A nanobody against acyl carrier protein

The starting design was a nanobody modelled against an acyl carrier protein from the Terrabacteria group. The structures and changes in binding described here were all computed, not measured.

Target: MFEKVRTMLLEYVDVDPRTITPETEFLKDLKVTSYDILTMVGELEDEFGIHISDDELKDMLTVGDLAKYLSENV

Starting nanobody, numbered sequentially rather than by an antibody scheme: QVQLQESGGGLVQAGGSLRLSCAASGTSSGLKFYGWYRQAPGKERELVAGILVVSFIDYADSVKGRFTISRDNAKNTVYLQMNSLKPEDTAVYYCAVVRLSSGPPRRLYEYWGQGTQVTVSS

This is the structural model for those sequences.
């Protein structure tokens, strides 16, 4: 799941993919906007047929957090 | 249908404060982005502040440290606290809500308020 999330992030930010690690923070490290996060959530929900709640999302600060969530819920 | 009503705009002296409110009506469940945008005459609309969840908040560099976005979920209302106002902050301020459709394919729906004028005099 980490590789999937990393590939998706490259559609929203222009960074060297090698700098993205499980500890990378969406806002602090990548400057991904909250609007972009909403768009990404929509793409993930479509692809995997899942629902990501507000309570779940608020705790997903890092790329690794999202990858772990997807591994556990997909 | 989501409907948005902005309030709290007006005329204020430089250095002053205003608090904008945006009340949302219409039943909508799920994740939503709330944004405050502004547009000065002859300029493009720009994002001032956005909030998705408490851990995902954005500010334009020009307002960082001076403006604070917040949300009251019980009232379905988003606020913009504007401190240390400058003449350059003069604009029409718009509230926007962006949500995902309830089922696949997920689509983004945008809803906009009518705007409220903020004028900062020197």
């Amino acid at each position: 799941m980490f590789e999937k999330v990393r590939t998706m992030l490259l559609e929203y930010v222009d960074v060297d993919p090698r700098t993205i690690t499980p500890e990378t923070e969406f806002l602090k490290d990548l400057k991904v906007t909250s609007y972009d996060i909403l768009t990404m959530v929509g793409e993930l929900e479509d692809e995997f047929g899942i629902h990501i709640s507000d309570d779940e999302l608020k705790d997903m600060l890092t790329v690794g957090d999202l990858a772990k969530y997807l591994s556990e819920n997909v | 249908q989501v409907q948005l009503q902005e309030s709290g705009g007006g005329l204020v002296q430089a250095g002053g404060s205003l608090r904008l409110s945006c009340a949302a009506s219409g039943t909508s469940s799920g994740l939503k982005f709330y944004g405050w945008y502004r547009q000065a005459p002859g300029k493009e609309r720009e994002l001032v502040a956005g909030i998705l969840v408490v851990s995902f908040i954005d500010y334009a560099d020009s307002v960082k440290g001076r403006f604070t976005i917040s949300r009251d979920n019980a009232k379905n209302t988003v606020y913009l606290q504007m401190n240390s106002l400058k003449p350059e902050d003069t604009a029409v301020y718009y509230c926007a809500v962006v949500r995902l459709s309830s089922g696949p394919p997920r689509r983004l729906y945008e809803y906009w308020g009518q705007g409220t004028q903020v004028t900062v005099s020197s």

All three binding loops sat around the target's helical stretch from Ser34 to Asp46. CDR1 and CDR2 also reached the target's Asp54 and Leu57, while CDR3 ran from its Tyr35 to the acidic Glu45 and Asp46. This design was the first baseline, and each mutant was made from, and compared with, the best design so far.

1. Leu52Gln changed a CDR2 leucine that lay against the target's Ser34, Ile37, Leu38 and Leu57. The mutant was a far poorer predicted binder. It could not be placed reliably on the target, but a polar amide would probably be a bad match for such greasy surroundings.

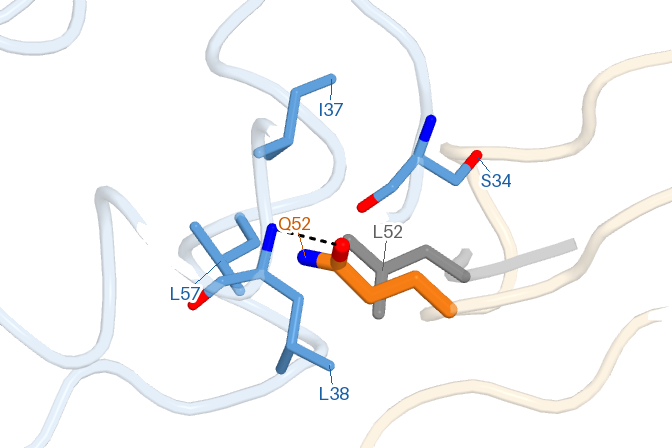
Leu52Gln beside target Ser34, Ile37, Leu38 and Leu57, with the old side chain gray, the new one orange and target residues blue. Only one of the repeated predictions is pictured each time, with dashes for its possible hydrogen bonds; the discussion ignores those that don't recur across predictions.

2. Val98Pro, in CDR3, replaced a valine touching the target's Tyr35 and Leu38. This was predicted to weaken binding greatly, and no trustworthy pose emerged. Proline restricts the backbone and lacks an amide hydrogen, so it may have distorted the base of the loop.

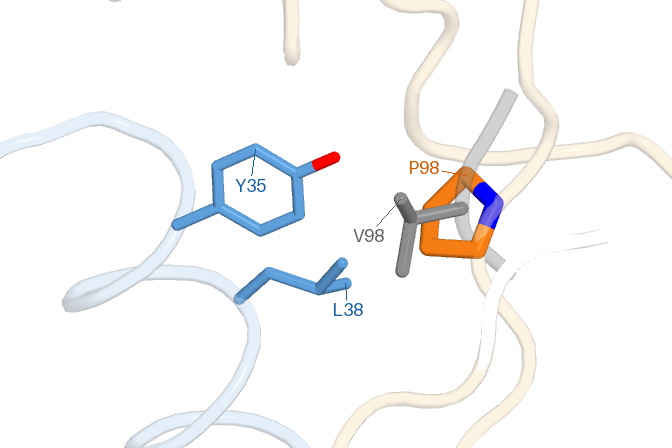
Val98Pro with target Tyr35 and Leu38.

3. Phe33Arg + Arg106Lys altered two loops. In CDR1, Phe33 had rested on the target's Ser34 and Tyr35. In CDR3, Arg106 had touched the target's Gly42, formed a salt bridge with Glu45 and hydrogen-bonded through its backbone to Asp46. The pair was predicted to strengthen binding and became the baseline. Lys106 preserved those interactions, while Arg33 kept its neighbours and added a hydrogen bond to target Ser34, although CDR2 lost some contact with that serine. The new bond may have helped, but neither change was tested alone.

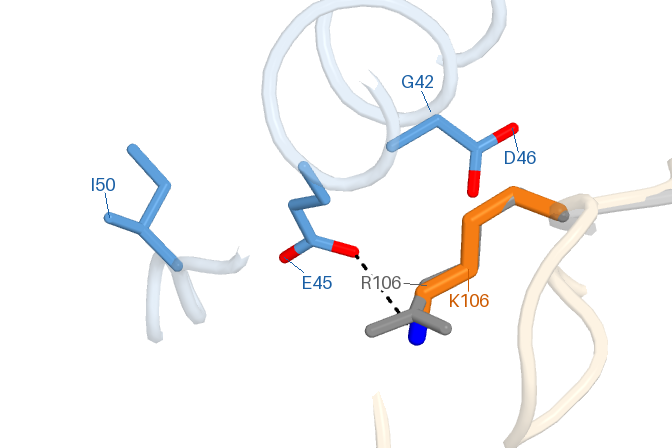
Arg106Lys with target Gly42, Glu45, Asp46 and Ile50.

4. Leu31Arg put a charge in place of a CDR1 leucine that touched the target's Leu38, Val41, Asp54 and Leu57. Predicted binding weakened. The nanobody took a different pose, with Arg31 forming salt bridges to target Glu45 and Asp54 and a hydrogen bond to the backbone of Ile52. These apparently did not make up for the shift and the lost contact with both target leucines.

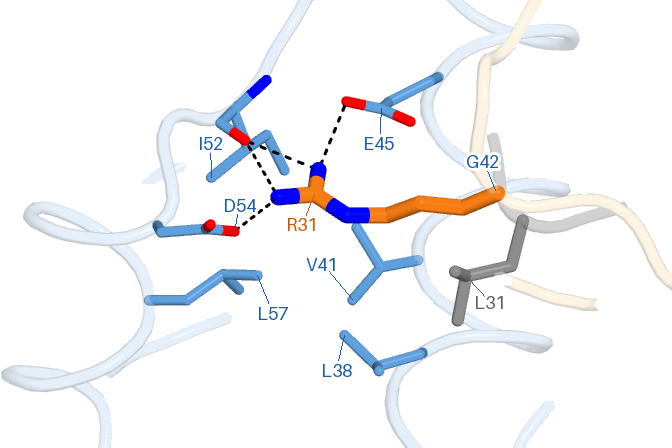
Leu31Arg, with the old binder laid onto the new pose, among target Leu38, Val41, Glu45, Ile52, Asp54 and Leu57.

5. Ser55Ala removed a CDR2 hydroxyl that hydrogen-bonded to the backbone of the target's Lys58. Predicted binding was essentially unchanged, and the serine stayed. Alanine gave up the bond but still touched target Lys58 and now reached Leu61, suggesting that the bond was dispensable.

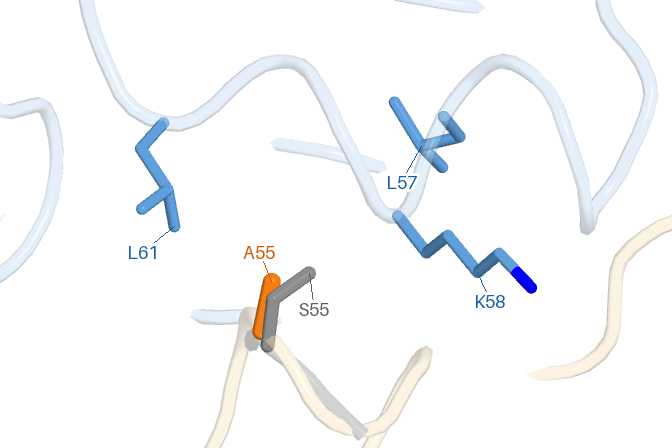
Ser55Ala with target Leu57, Lys58 and Leu61.

6. Ile57Thr + Lys106Arg changed a CDR2 isoleucine that grazed the target's Leu27, and restored arginine opposite its Gly42, Glu45 and Asp46. The result was a poorer predicted binder. Thr57 remained peripheral, and Arg106 left target Gly42 but gained a salt bridge to Asp46. In CDR1, Leu31 lost contacts as Lys32 engaged target Leu38 and Asp54. The extra salt bridges were evidently not enough, and the loss could not be assigned to either change.

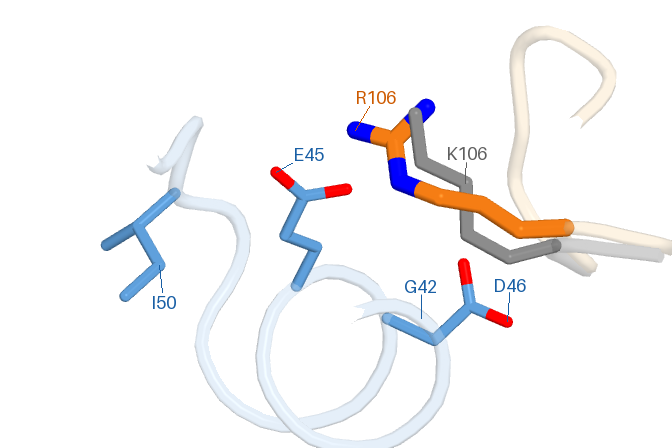
Lys106Arg with target Gly42, Glu45, Asp46 and Ile50.

7. Arg33Gly deleted the side chain that hydrogen-bonded to the target's Ser34 and leaned on Tyr35. A large drop in binding was predicted. Glycine only brushed target Leu38, and although the binder's Phe56 regained a backbone hydrogen bond to Ser34, the arginine's space was probably left unfilled.

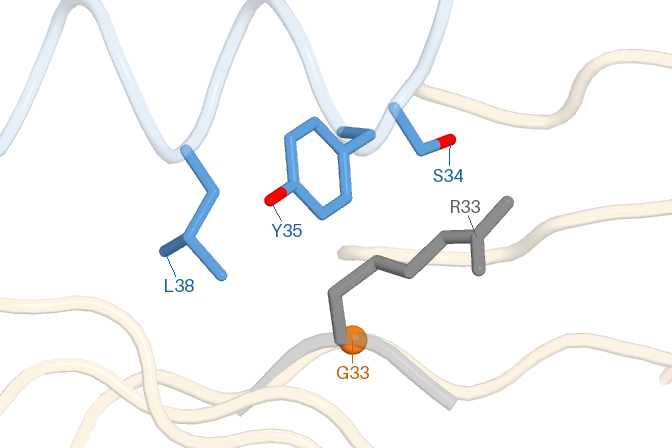
Arg33Gly with target Ser34, Tyr35 and Leu38.

8. Leu31Arg + Ser55Ala combined changes to the leucine by the target's Leu38, Val41, Asp54 and Leu57 and the serine bonded to its Lys58. The mutant was predicted to bind about as well as the baseline, which was retained. Arg31 made the same polar interactions as before, this time keeping contact with both target leucines, while CDR3's Leu100 and Leu108 lost contacts. Gains and losses may have cancelled; why alanine altered the arginine's effect was unclear.

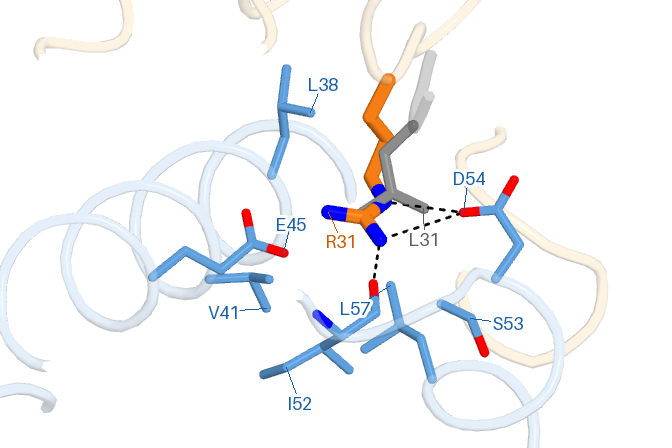
Leu31Arg with target Leu38, Val41, Glu45, Ile52, Asp54 and Leu57.

9. Ile51Gln changed a CDR2 residue with only glancing contact to the target's Ser34. Predicted binding fell sharply, with no dependable pose. So marginal a contact could hardly explain this. The position usually faces a nanobody's core, so glutamine may have unsettled the loop's support.

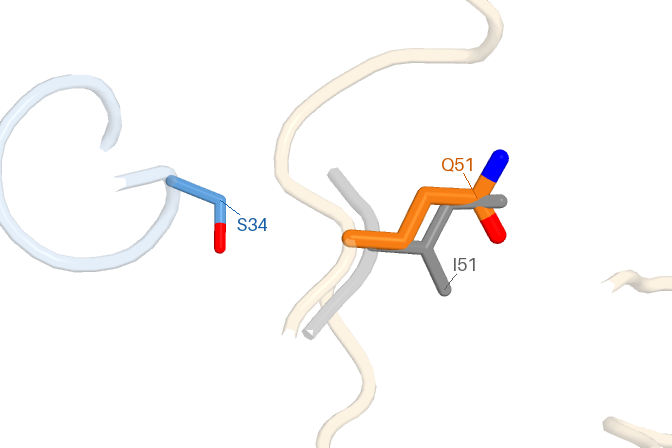
Ile51Gln, laid onto the earlier design's pose, near target Ser34.

10. Leu52Met returned to the leucine lying against the target's Ile37, Leu38 and Leu57. This mutant was a better predicted binder and became the baseline. Met52 held target Ile37 and Leu38 but left Leu57, and the binder's Asp58 regained close contact with target Ser34. As in mutant 6, Lys32 took over from Leu31, touching target Leu38 and forming a salt bridge with Asp54, so that exchange alone did not explain the gain. Methionine, unlike glutamine, was nonpolar, and its flexibility may have let the loops settle better.

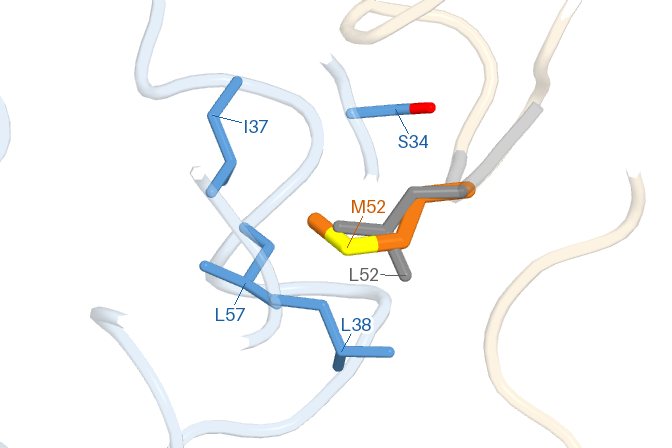
Leu52Met with target Ser34, Ile37, Leu38 and Leu57.

11. Phe56Tyr added a hydroxyl to a CDR2 ring nestled among the target's Phe26, Leu27, Ile37, Leu57 and Met60. The change was predicted to weaken binding severely. Of those partners tyrosine kept only Leu27, and the binder's Arg33 and Val53 also lost contacts. The hydrophobic pocket probably had neither room nor a partner for the hydroxyl.

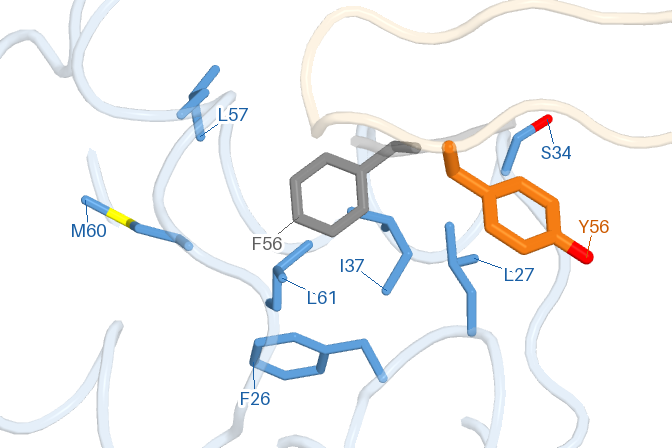
Phe56Tyr with target Phe26, Leu27, Ser34, Ile37, Leu57, Met60 and Leu61.

12. Ile57Leu swapped isomers at the binder position that skimmed the target's Leu27. It gave a much poorer predicted binder. Leucine was just as peripheral, but the binder's Val53 lost touch with target Leu57, and its Asp58 drew back from target Thr33 and Ser34. The effect was probably indirect, through the shape of CDR2.

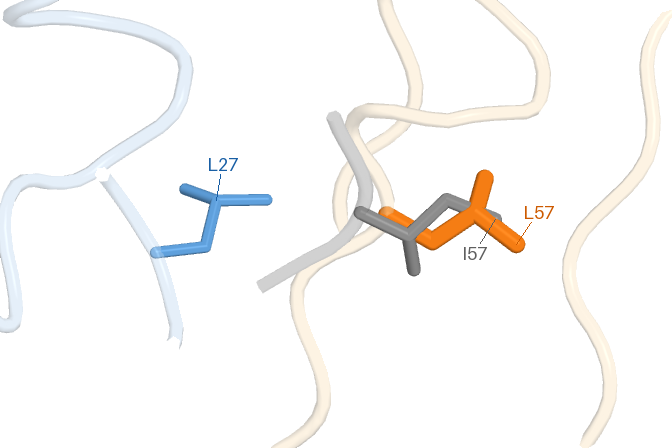
Ile57Leu near target Leu27.

13. Val53Asn replaced a CDR2 valine that sat against the target's Asp54, Leu57 and Lys58. Binding was predicted to be far weaker. Asparagine retained only Lys58, suggesting that a polar side chain could not cover the target's Leu57 as valine had.

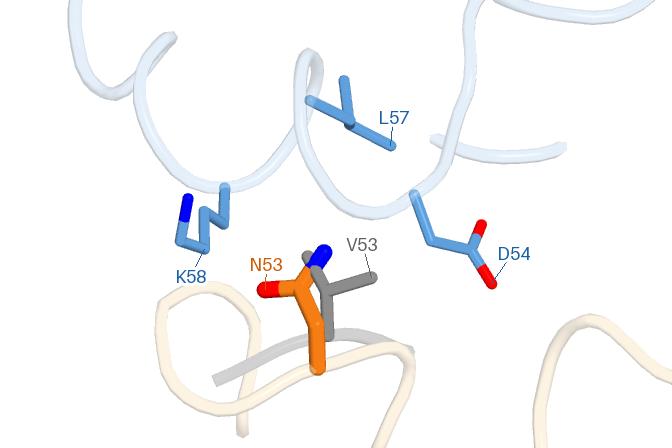
Val53Asn with target Asp54, Leu57 and Lys58.

14. Arg33Tyr brought a ring back to the position that touched the target's Tyr35 and hydrogen-bonded to Ser34. Here the prediction was a large loss of binding. Tyrosine touched both residues without making the bond, and the binder's Val53 and Asp58 lost contacts. Bulk alone apparently could not replace arginine's reach and polarity.

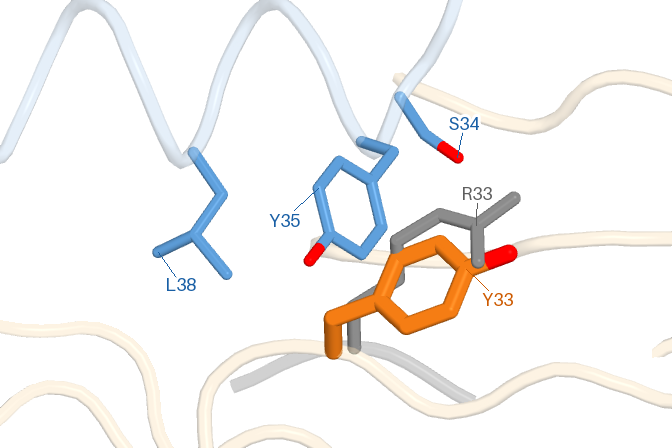
Arg33Tyr with target Ser34, Tyr35 and Leu38.

15. Ile57Leu + Leu108Lys changed the isoleucine at the edge of the target's Leu27 and a CDR3 leucine covering its Tyr35, Leu38 and Thr39. The mutant was a far poorer predicted binder, and its placement was uncertain. A charge might suit that largely nonpolar patch badly, but Ile57Leu had been costly by itself, so the lysine's share was unknown.

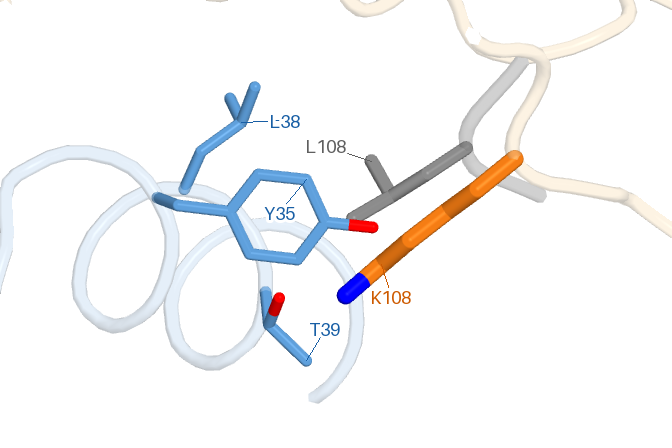
Leu108Lys, laid onto the earlier design's pose, with target Tyr35, Leu38 and Thr39.

16. Arg33His + Ser55Ile replaced the arginine bonded to the target's Ser34 and the serine bonded to its Lys58 backbone. Together they were predicted to weaken binding considerably. His33 kept the hydrogen bond and the contact with target Tyr35, whereas Ile55 touched Lys58 without bonding. The binder's Lys32 gave way to Leu31 again, and its Phe56 lost target Phe26. Either change could have been responsible, but the bond to Ser34 did not suffice.

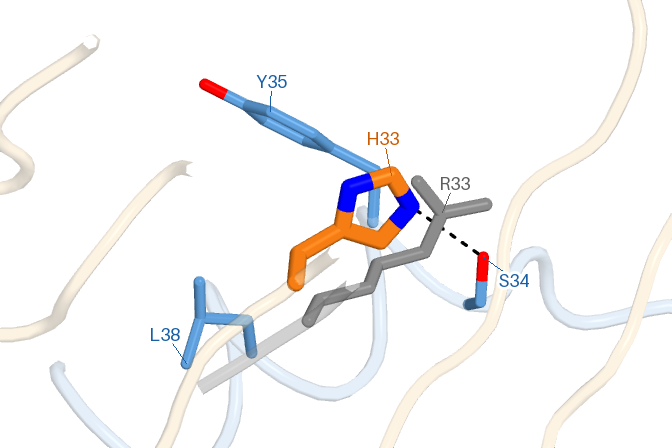
Arg33His with target Ser34, Tyr35 and Leu38.

The best design overall was mutant 10, carrying Phe33Arg + Leu52Met + Arg106Lys. It was a far better predicted binder than the start, with moderate confidence in its modelled interface.

Final nanobody: QVQLQESGGGLVQAGGSLRLSCAASGTSSGLKRYGWYRQAPGKERELVAGIMVVSFIDYADSVKGRFTISRDNAKNTVYLQMNSLKPEDTAVYYCAVVRLSSGPPKRLYEYWGQGTQVTVSS

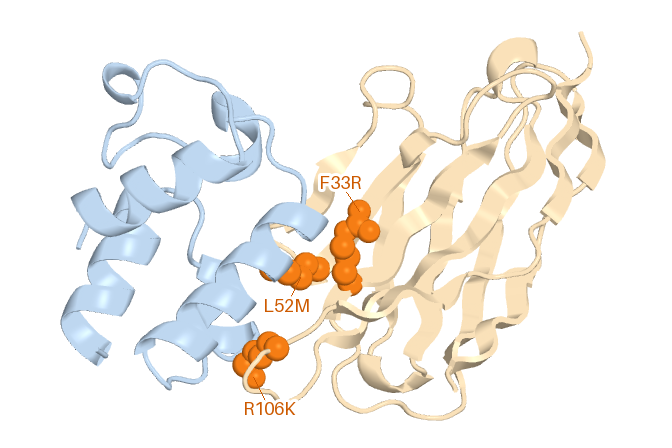
The final complex, with the target pale blue, the binder pale orange and side chains that differ from the start as orange spheres.

For this target, the predictions favored a hydrophobic centre with polar partners around it. At the centre were the binder's Phe56, in the pocket by target Phe26 and Met60; a flexible, nonpolar Met52 on target Ile37 and Leu38; and Val53 on target Leu57. In CDR3, Val98, Leu100 and Leu108 also covered target Leu38.

At the rim, the favored design used Arg33 and Asp58 to hydrogen-bond to target Ser34, Lys32 to pair with target Asp54, and Lys106 to pair with target Glu45, although only position 33 was probed by single changes. Binder position 55 accepted serine or alanine, and Ile51 and Ile57 were best left alone despite their scant contact.

The predictions argued against polar groups at binder positions 51, 52, 53 and 56, glycine or tyrosine at 33, and proline at 98. They also gave no support to adding salt bridges at the expense of hydrophobic contact.